The binder covers a patch on the heme-degrading monooxygenase HmoA from Geodermatophilaceae that runs from a helical stretch, through a loop, onto a strand. The surface is chemically mixed, with acidic side chains and arginines set among tryptophans, a methionine and a proline. The binder is a helical miniprotein of 81 residues. All structures and outcomes described here are computed predictions, and none has been checked by experiment.

Target sequence: MMTVLTTSKLRPGGEAEWDAAMRERFESAQRKPGWVSGQLLTPEDDPLSRVIVGTWNSREDWMAWHDDPAFLEKRTLLERLESAPNVTRWFHVVADARAGG

Starting binder sequence: RTDEEEEAAGRASLEANGMSEDVQERYVRLHRQAYSPDEPAAVEEAFEGLSPEEIDKVSYAARRRSKSEEFRRQVREYVLR

The predicted pose of the binder on its target:
Amino acid sequence: MMTVLTTSKLRPGGEAEWDAAMRERFESAQRKPGWVSGQLLTPEDDPLSRVIVGTWNSREDWMAWHDDPAFLEKRTLLERLESAPNVTRWFHVVADARAGG
Amino acid sequence: RTDEEEEAAGRASLEANGMSEDVQERYVRLHRQAYSPDEPAAVEEAFEGLSPEEIDKVSYAARRRSKSEEFRRQVREYVLR
């Protein structure tokens, strides 16, 4: 199980359009094989930053999602709304605890 | 975006993610191979000697910016070996 964490910095005024595009991406990702969970976060003290947290059963499932043409086409739109390159890290999940369902 | 603009964007992304100039040059070679119908992908050579983190970052940058399904498949297969 793998978690991918991406930090994005948004251009002022682009927040709503970026958030809408990313919500669509999240909805699409939830239907892909191997999706486990995800969160789209804004730091409490930085309204122009976003943190995207996605957990997948495997690296292979995550990579297959990135091969979707719809994912690739949205990349250019999102990048136009960002003020800096994204920073991405990959994590092996060593513990996964959640509140009861 | 032109292929050159995509190449520059990928290099800038690697720099922002802490990758050295040598790693950035490996990305550039991979990116250009994805456009060249006359050059086979040299995926294994491009990743030789890179750490797991460097492979993750380079493979992500290259696969995100390539339009070649075959190239993306070759990189995926290498990373999952």

In the starting model, binder helix 1 reaches the target's loop and strand around Pro85 to Thr88. Helix 4 spans the site from target Arg59 and Trp90 to Arg75 and Glu79, and helix 5 lies over target Met63 and Asp67. Each variant is built on the reference, meaning the best design so far, and is compared with it. The starting binder is the first reference.

The first mutation is asparagine 17 to phenylalanine. In helix 1, binder Asn17 hydrogen bonds to the backbone of target Asn86 and Thr88 and rests against Val87. Predicted binding is diminished by the change. The model cannot place this variant on the target with confidence, so there are no new contacts to read. A likely cause is that an amide can pair with exposed backbone groups, whereas a phenyl ring has no such ability and needs more room.

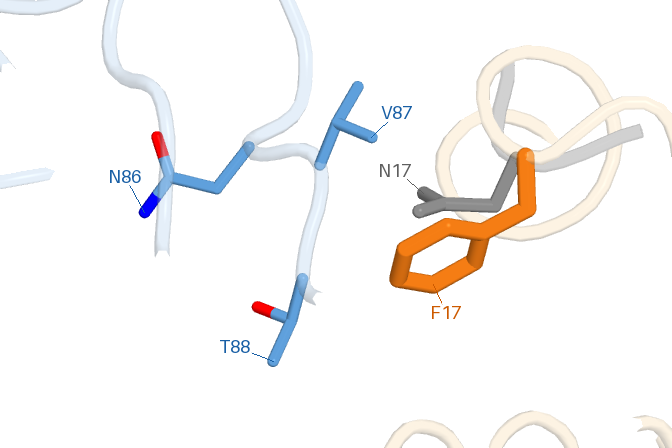
Asparagine 17 to phenylalanine beside target Asn86, Val87 and Thr88, with the old side chain in gray, the new one in orange and target residues in blue. In every panel, a dashed line is a polar contact in that particular model; the text counts only contacts that most of the models share.

The next variant pairs aspartate 56 to glycine with arginine 63 to lysine, both in helix 4. Binder Asp56 forms a salt bridge with target Arg59 and touches Trp90, while binder Arg63 lies against target Met63 and pairs with Asp67. The combination is predicted to be strongly unfavorable for binding. No reliable complex emerges. Glycine removes a side chain and tends to loosen a helix, and lysine keeps arginine's charge without its broad hydrogen-bonding head, so either could be responsible.

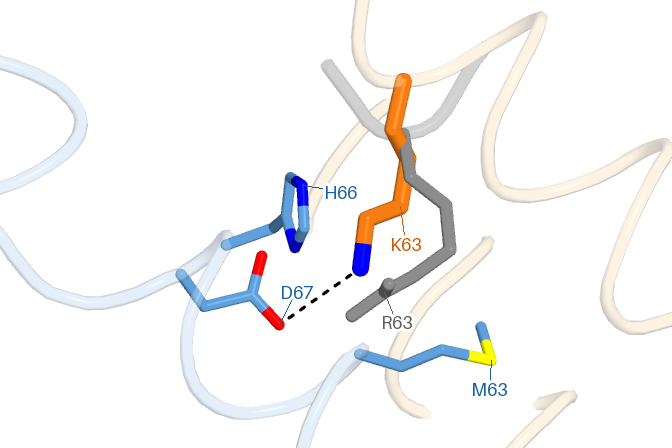
Arginine 63 to lysine, shown with target Met63, His66 and Asp67.

Aspartate 56 to leucine comes with tyrosine 60 to glutamate. Binder Asp56 meets target Arg59 and Trp90, and binder Tyr60, a turn further along helix 4, nestles among target Trp62, His66, Thr88 and Trp90. For this pair, the model expects binding to hold about level, and the reference stays. Leu56 lies against target Arg59 and Trp90, while the binder's new Glu60 touches target Trp62 and hydrogen bonds to His66. Both mutations may be harmless, or a gain from one may offset a loss from the other.

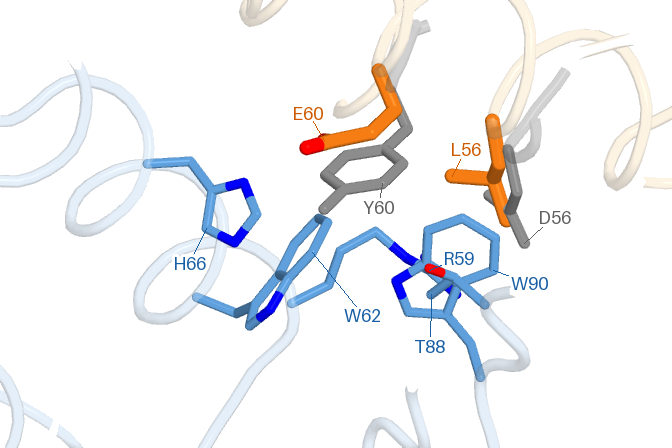
Tyrosine 60 to glutamate and aspartate 56 to leucine, with target Arg59, Trp62, His66, Thr88 and Trp90.

Tyrosine 60 to arginine is combined with arginine 72 to tryptophan. The tyrosine sits by the target's tryptophans, and binder Arg72, in helix 5, forms a salt bridge with target Asp67 and touches target Leu72. Under these mutations, predicted affinity goes down sharply. The binder's placement becomes uncertain. Losing an aromatic contact and a charge pair together is a plausible cause, though their shares cannot be separated.

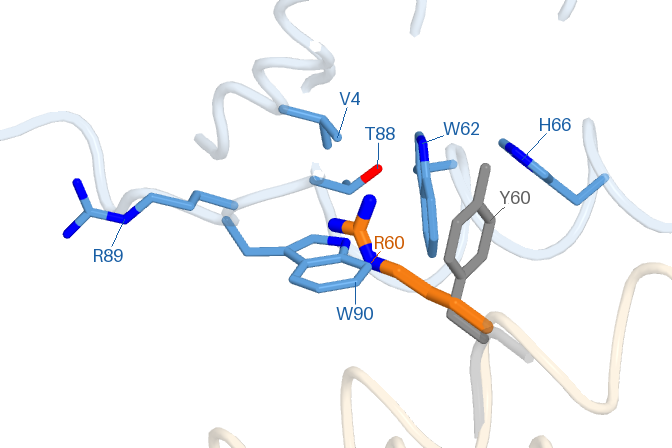
Tyrosine 60 to arginine, laid onto the reference's pose near target Trp62, His66, Thr88 and Trp90.

Here leucine 80 to phenylalanine is examined. Binder Leu80, at the end of helix 5, fits against target Arg59, Glu60 and Met63. Modelled binding is diminished, and the variant has no dependable docked structure. Since both side chains are hydrophobic, the difficulty is probably shape or size: a rigid ring may not settle where a branched aliphatic group does.

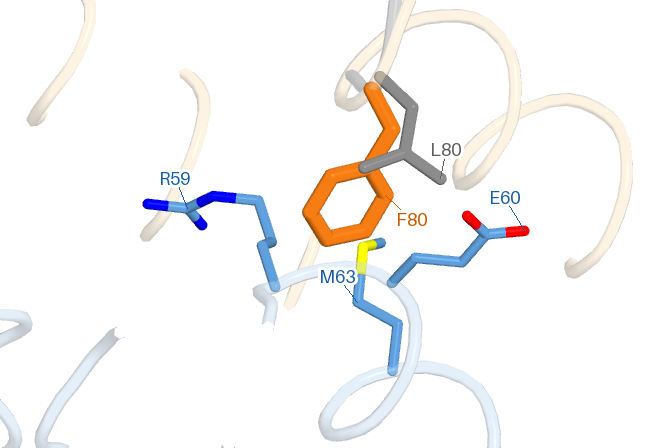
Leucine 80 to phenylalanine, superimposed on the reference's pose beside target Arg59, Glu60 and Met63.

Aspartate 56 to leucine now accompanies arginine 72 to tyrosine. Both original residues form salt bridges, the aspartate with target Arg59 and the arginine with target Asp67. This pairing is computed to be very unfavorable for binding. The model settles on no trustworthy arrangement. Leu56 is tolerated in the earlier variant with glutamate at position 60, so suspicion falls on the loss of binder Arg72, whose positive charge tyrosine cannot supply.

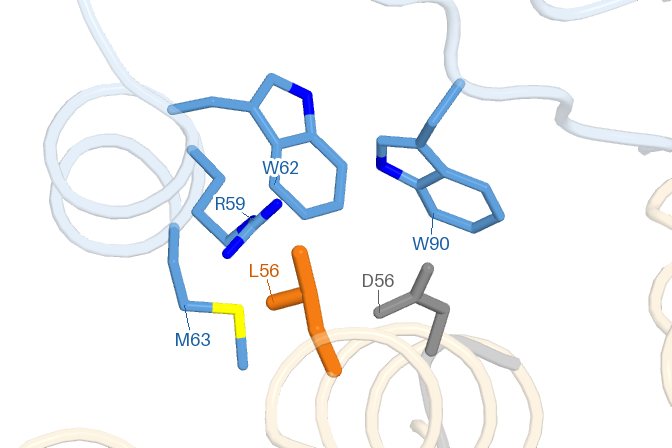
Aspartate 56 to leucine, with target Arg59, Trp62, Met63 and Trp90.

Tyrosine 60 to glutamine and arginine 63 to valine alter neighboring turns of helix 4. The tyrosine contacts the target's aromatic cluster and Thr88, and the arginine contacts target Met63 and Asp67. For these mutations, the model expects binding to fall. The resulting complex is too uncertain to inspect. Glutamine offers less flat surface than tyrosine, and valine is short and uncharged, so both may contribute.

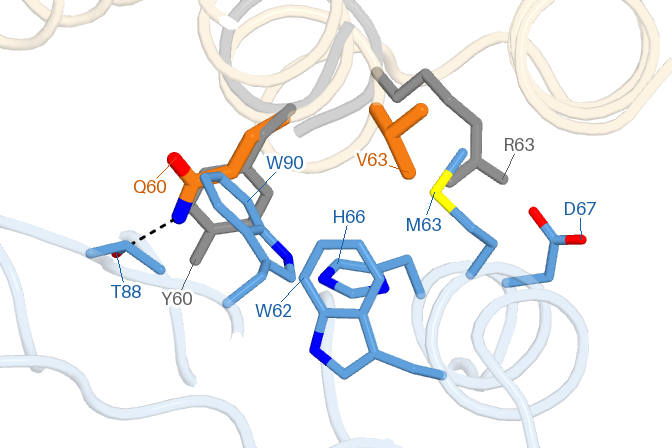
Tyrosine 60 to glutamine and arginine 63 to valine, with target Trp62, Met63, His66, Asp67, Thr88 and Trp90.

In helix 5, arginine 76 to phenylalanine is joined by leucine 80 to glutamate. Binder Arg76 lies on target Met63 and pairs with Asp67, while binder Leu80 covers target Arg59, Glu60 and Met63. Under this combination, computed affinity goes down. No clear binding geometry is found. One possibility is that glutamate suits the nonpolar contact with target Met63 poorly, especially beside the acidic target Glu60, but the change at position 76 may matter too.

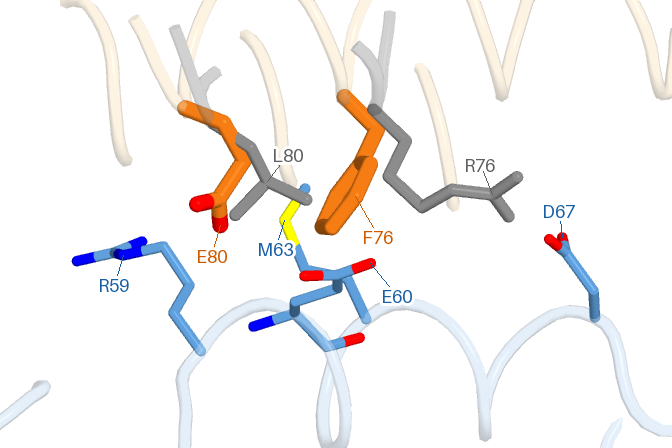
Arginine 76 to phenylalanine and leucine 80 to glutamate, with target Arg59, Glu60, Met63 and Asp67.

Next, alanine 9 to tyrosine is examined. Binder Ala9, in helix 1, makes no lasting contact with the target. Predicted binding is greatly enhanced, and this variant becomes the reference, so Tyr9 is carried forward. The new ring lies against target Glu79 and Pro85, and binder Glu6 is no longer close to the like-charged target Glu79. The tyrosine probably fills a gap that alanine cannot span, and aromatic rings stack well on proline. Reduced repulsion may add to the gain.

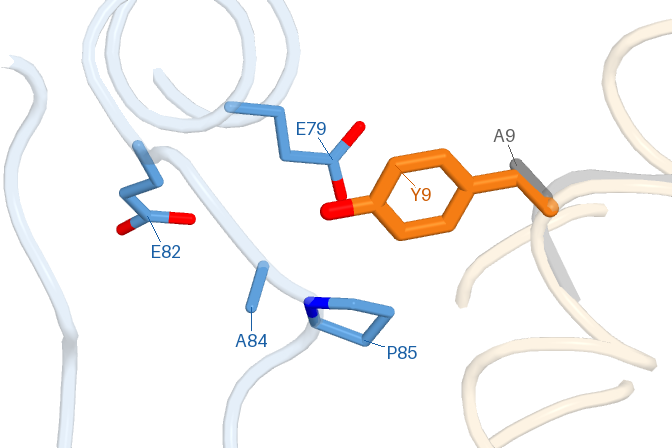
Alanine 9 to tyrosine, with target Glu79, Glu82, Ala84 and Pro85.

Methionine 19 to isoleucine changes a binder loop residue that has no persistent contact with the target. The mutation is predicted to be roughly neutral for binding and is not kept. Ile19 also stays clear of the target, which likely explains why exchanging one hydrophobic side chain for another matters little.

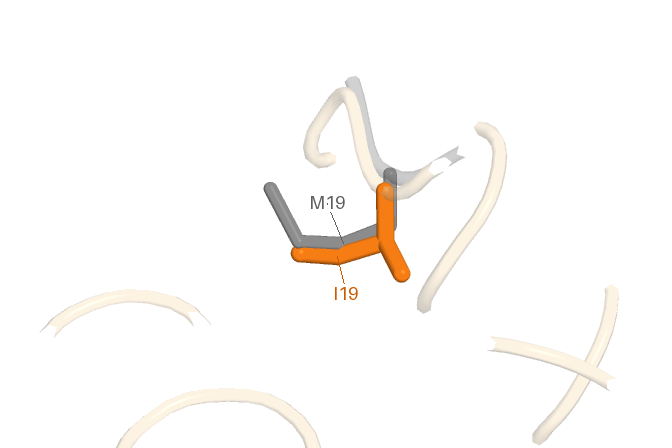
Methionine 19 to isoleucine, with no target residue near enough to be drawn.

Arginine 65 to asparagine affects a helix 4 residue with mixed surroundings. Binder Arg65 forms a salt bridge with target Glu79 but also lies against the positively charged target Arg75. For this mutation, the model expects binding to fall. Asn65 only grazes target Arg75 and loses the link to Glu79. Elsewhere, binder Arg64 trades proximity to target Arg25 for proximity to Arg75, binder Tyr60 leaves target Thr88, and binder Arg76 loses its bridge to target Asp67. The salt bridge at position 65 seems to be worth more than the repulsion that comes with it.

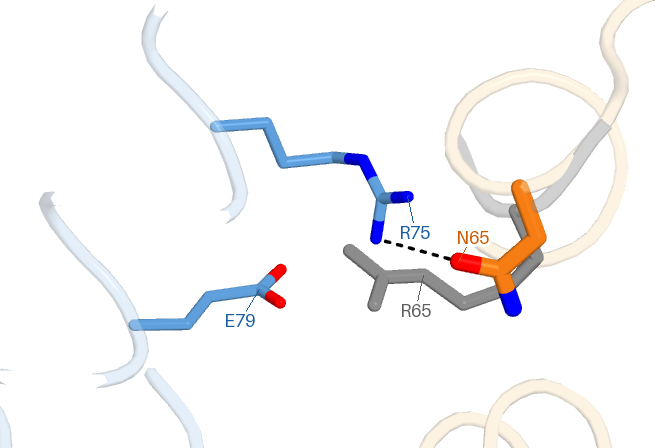
Arginine 65 to asparagine, with target Arg75 and Glu79.

Arginine 65 to histidine replaces the same partner of target Arg75 and Glu79 with a small ring. Under this mutation, expected affinity goes down. His65 makes only glancing contact with those residues, and binder Tyr60 again parts from target Thr88. Histidine is shorter than arginine and mostly uncharged at neutral pH, so it probably cannot stand in for the salt bridge.

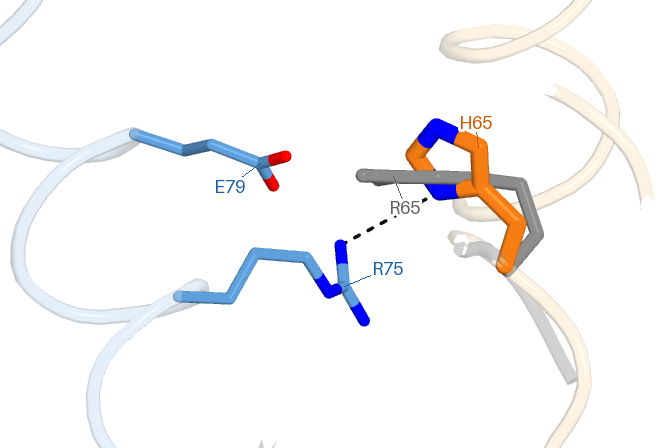
Arginine 65 to histidine beside target Arg75 and Glu79.

Here alanine 16 to leucine is examined together with tyrosine 60 to arginine. In the reference, binder Ala16 in helix 1 brushes target Pro85 and Val87, and binder Tyr60 rests on target Trp62, Thr88 and Trp90. Binding is predicted to be diminished. Binder Leu16 and Ser13 now both press against target Pro85, while binder Arg60 hydrogen bonds to target Thr88 and keeps Trp90 but loses Trp62. Added contacts do not guarantee a better design. Removing the ring from an aromatic neighborhood may outweigh them, although the leucine cannot be cleared of blame.

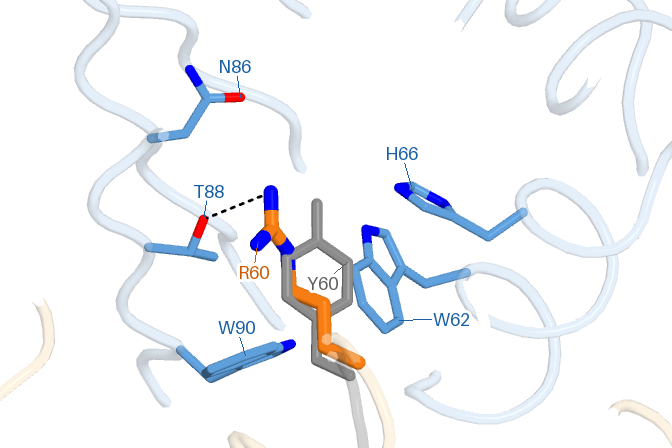
Tyrosine 60 to arginine, with target Trp62, His66, Asn86, Thr88 and Trp90.

Aspartate 56 to leucine is now made alone, replacing the residue that pairs with target Arg59 and touches Trp90. It is predicted to be favorable for binding, and the new reference carries Tyr9 and Leu56. The leucine lies along target Arg59, and binder Arg76 gives up its salt bridge to target Asp67. An exposed charge pair often yields little because water competes for both partners, so covering the arginine's hydrocarbon stem may be worth more. Leucine also favors a helix more than aspartate or glycine does. In hindsight, this gain may mask a cost of glutamate at position 60 in the earlier neutral pair.

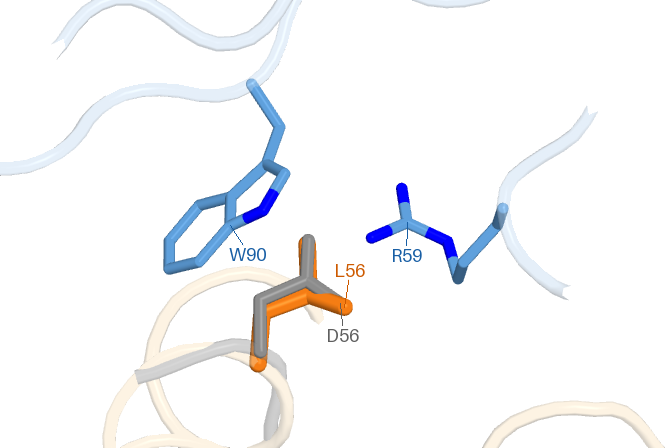
Aspartate 56 to leucine beside target Arg59 and Trp90.

Arginine 65 to tyrosine puts a large polar ring where the arginine touches target Arg75 and pairs with Glu79. For this change, the model expects binding to fall. Tyr65 stays against target Arg75 and hydrogen bonds to Glu79, but binder Tyr9 loses its contact with target Pro85. Asparagine, histidine and tyrosine all fall short here, which suggests that the position needs a positive charge within reach of target Glu79.

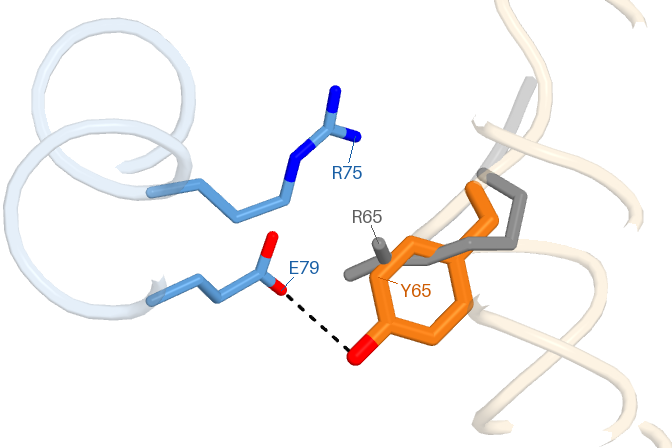
Arginine 65 to tyrosine, with target Arg75 and Glu79.

Alanine 12 to glutamine is paired with arginine 72 to glycine. Binder Ala12, in helix 1, lightly touches target Pro85, and binder Arg72 bridges to target Asp67. Under these mutations, modelled affinity goes down steeply. Gln12 remains at the margin of target Pro85, and Gly72 makes no stable contact. Binder Arg76 regains its bridge to target Asp67, while binder Tyr60 slips off target Thr88. Every variant lacking Arg72 fares much worse, which points to that arginine, although it is never mutated alone. Glycine may also weaken helix 5.

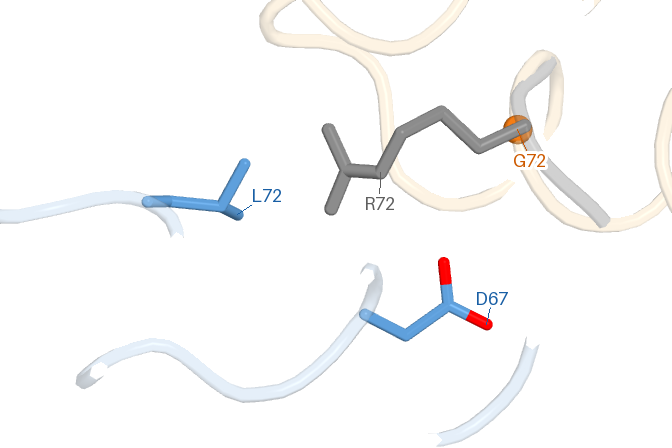
Arginine 72 to glycine, with target Asp67 and Leu72.

Here glutamine 33 to alanine is examined. Binder Gln33 belongs to helix 2 and does not consistently touch the target. Predicted binding is essentially unaffected, and the reference is retained. Ala33 likewise has no regular partner on the target, and a helix-friendly residue away from the interface would be expected to change little.

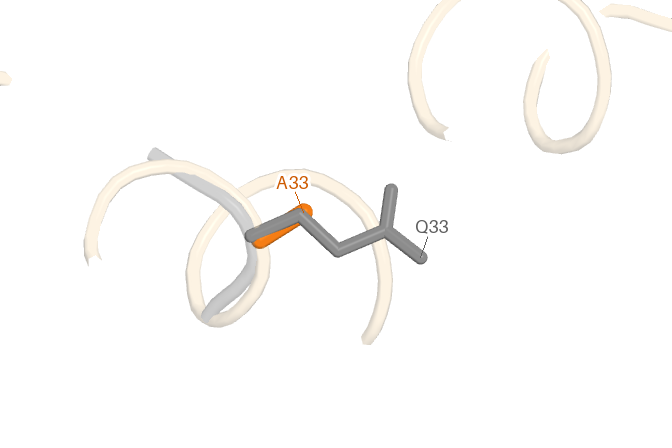
Glutamine 33 to alanine, with no target residue within drawing range.

Lysine 57 to glutamine and arginine 64 to alanine both lie in helix 4. Binder Lys57 rests on target Trp90. Binder Arg64 pairs with target Glu79, lies against target Arg75, to which it also makes a backbone hydrogen bond, and sits near the like-charged target Arg25. The pair is computed to be favorable for binding, and both mutations join the reference. Gln57 keeps target Trp90 and hydrogen bonds to the backbone of Thr88, Ala64 retains the backbone bond to target Arg75, and binder Tyr60 gains a hydrogen bond to target His66. Removing positive charge near the target's arginines may repay the lost salt bridge, or the new hydrogen bonds may supply the gain. Neither mutation can be credited alone.

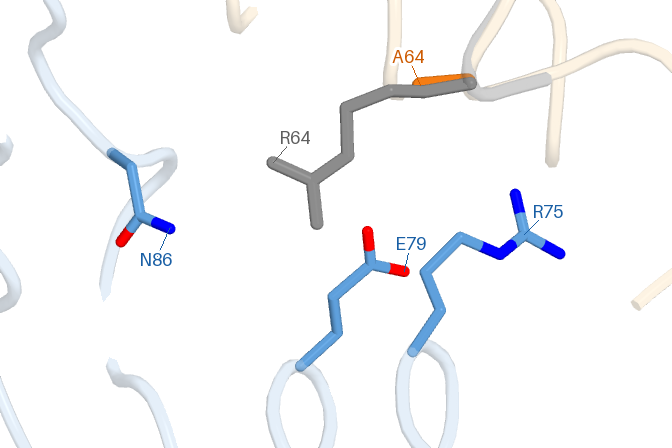
Arginine 64 to alanine, with target Arg75, Glu79 and Asn86.

Alanine 61 to valine is combined with valine 79 to alanine. Binder Ala61, in helix 4, has no regular target contact, while binder Val79, in helix 5, touches target Met63. Under this pair, predicted affinity goes down. Val61 stays off the target, Ala79 still reaches target Met63, and binder Tyr60 loses its hydrogen bond to target His66. The contacts at the mutated positions do not explain the result. A branched valine next to Tyr60 might disturb the helix, or alanine might cover the methionine less fully.

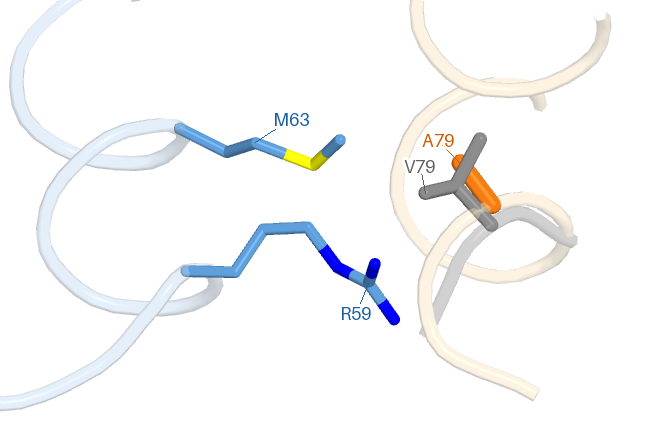
Valine 79 to alanine, with target Arg59 and Met63.

The best design overall carries alanine 9 to tyrosine, aspartate 56 to leucine, lysine 57 to glutamine and arginine 64 to alanine. It is predicted to bind far better than the starting binder, and its interface is modelled with confidence.

Final binder sequence: RTDEEEEAYGRASLEANGMSEDVQERYVRLHRQAYSPDEPAAVEEAFEGLSPEEILQVSYAARARSKSEEFRRQVREYVLR

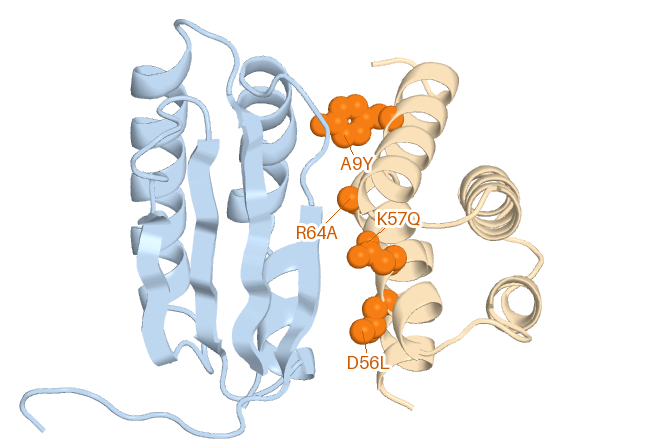
The whole final complex, with the target in pale blue, the binder in pale orange and the side chains that differ from the start as orange spheres.

Along the target's loop and strand, the predictions favor a mix of nonpolar cover and backbone hydrogen bonding. Tyrosine at binder position 9, against target Glu79 and Pro85, gives the largest predicted gain. A small amide at position 17 suits the backbone of target Asn86 and Thr88. Leucine is preferred to aspartate at position 56, beside target Arg59 and Trp90, and tyrosine remains the best-supported choice at position 60, among target Trp62, His66 and Trp90. Glutamine at 57 and alanine at 64 are favored as a pair.

On the target's helical side, the predictions favor arginines at binder positions 63 and 72 facing target Asp67, and at position 65 facing target Glu79. The evidence is direct for 65 and comes from paired mutations for the others. Binder Arg76, Val79 and Leu80 cover target Met63 and are best left in place. The models argue against phenylalanine at 17 or 80, uncharged replacements at 65 and removal of the arginine at 72, and they show little to gain from the changes away from the interface at 19 and 33. Each salt bridge needs judging in its own surroundings, since the best predicted design keeps those at binder positions 63, 65 and 72 and does without those at 56, 64 and 76.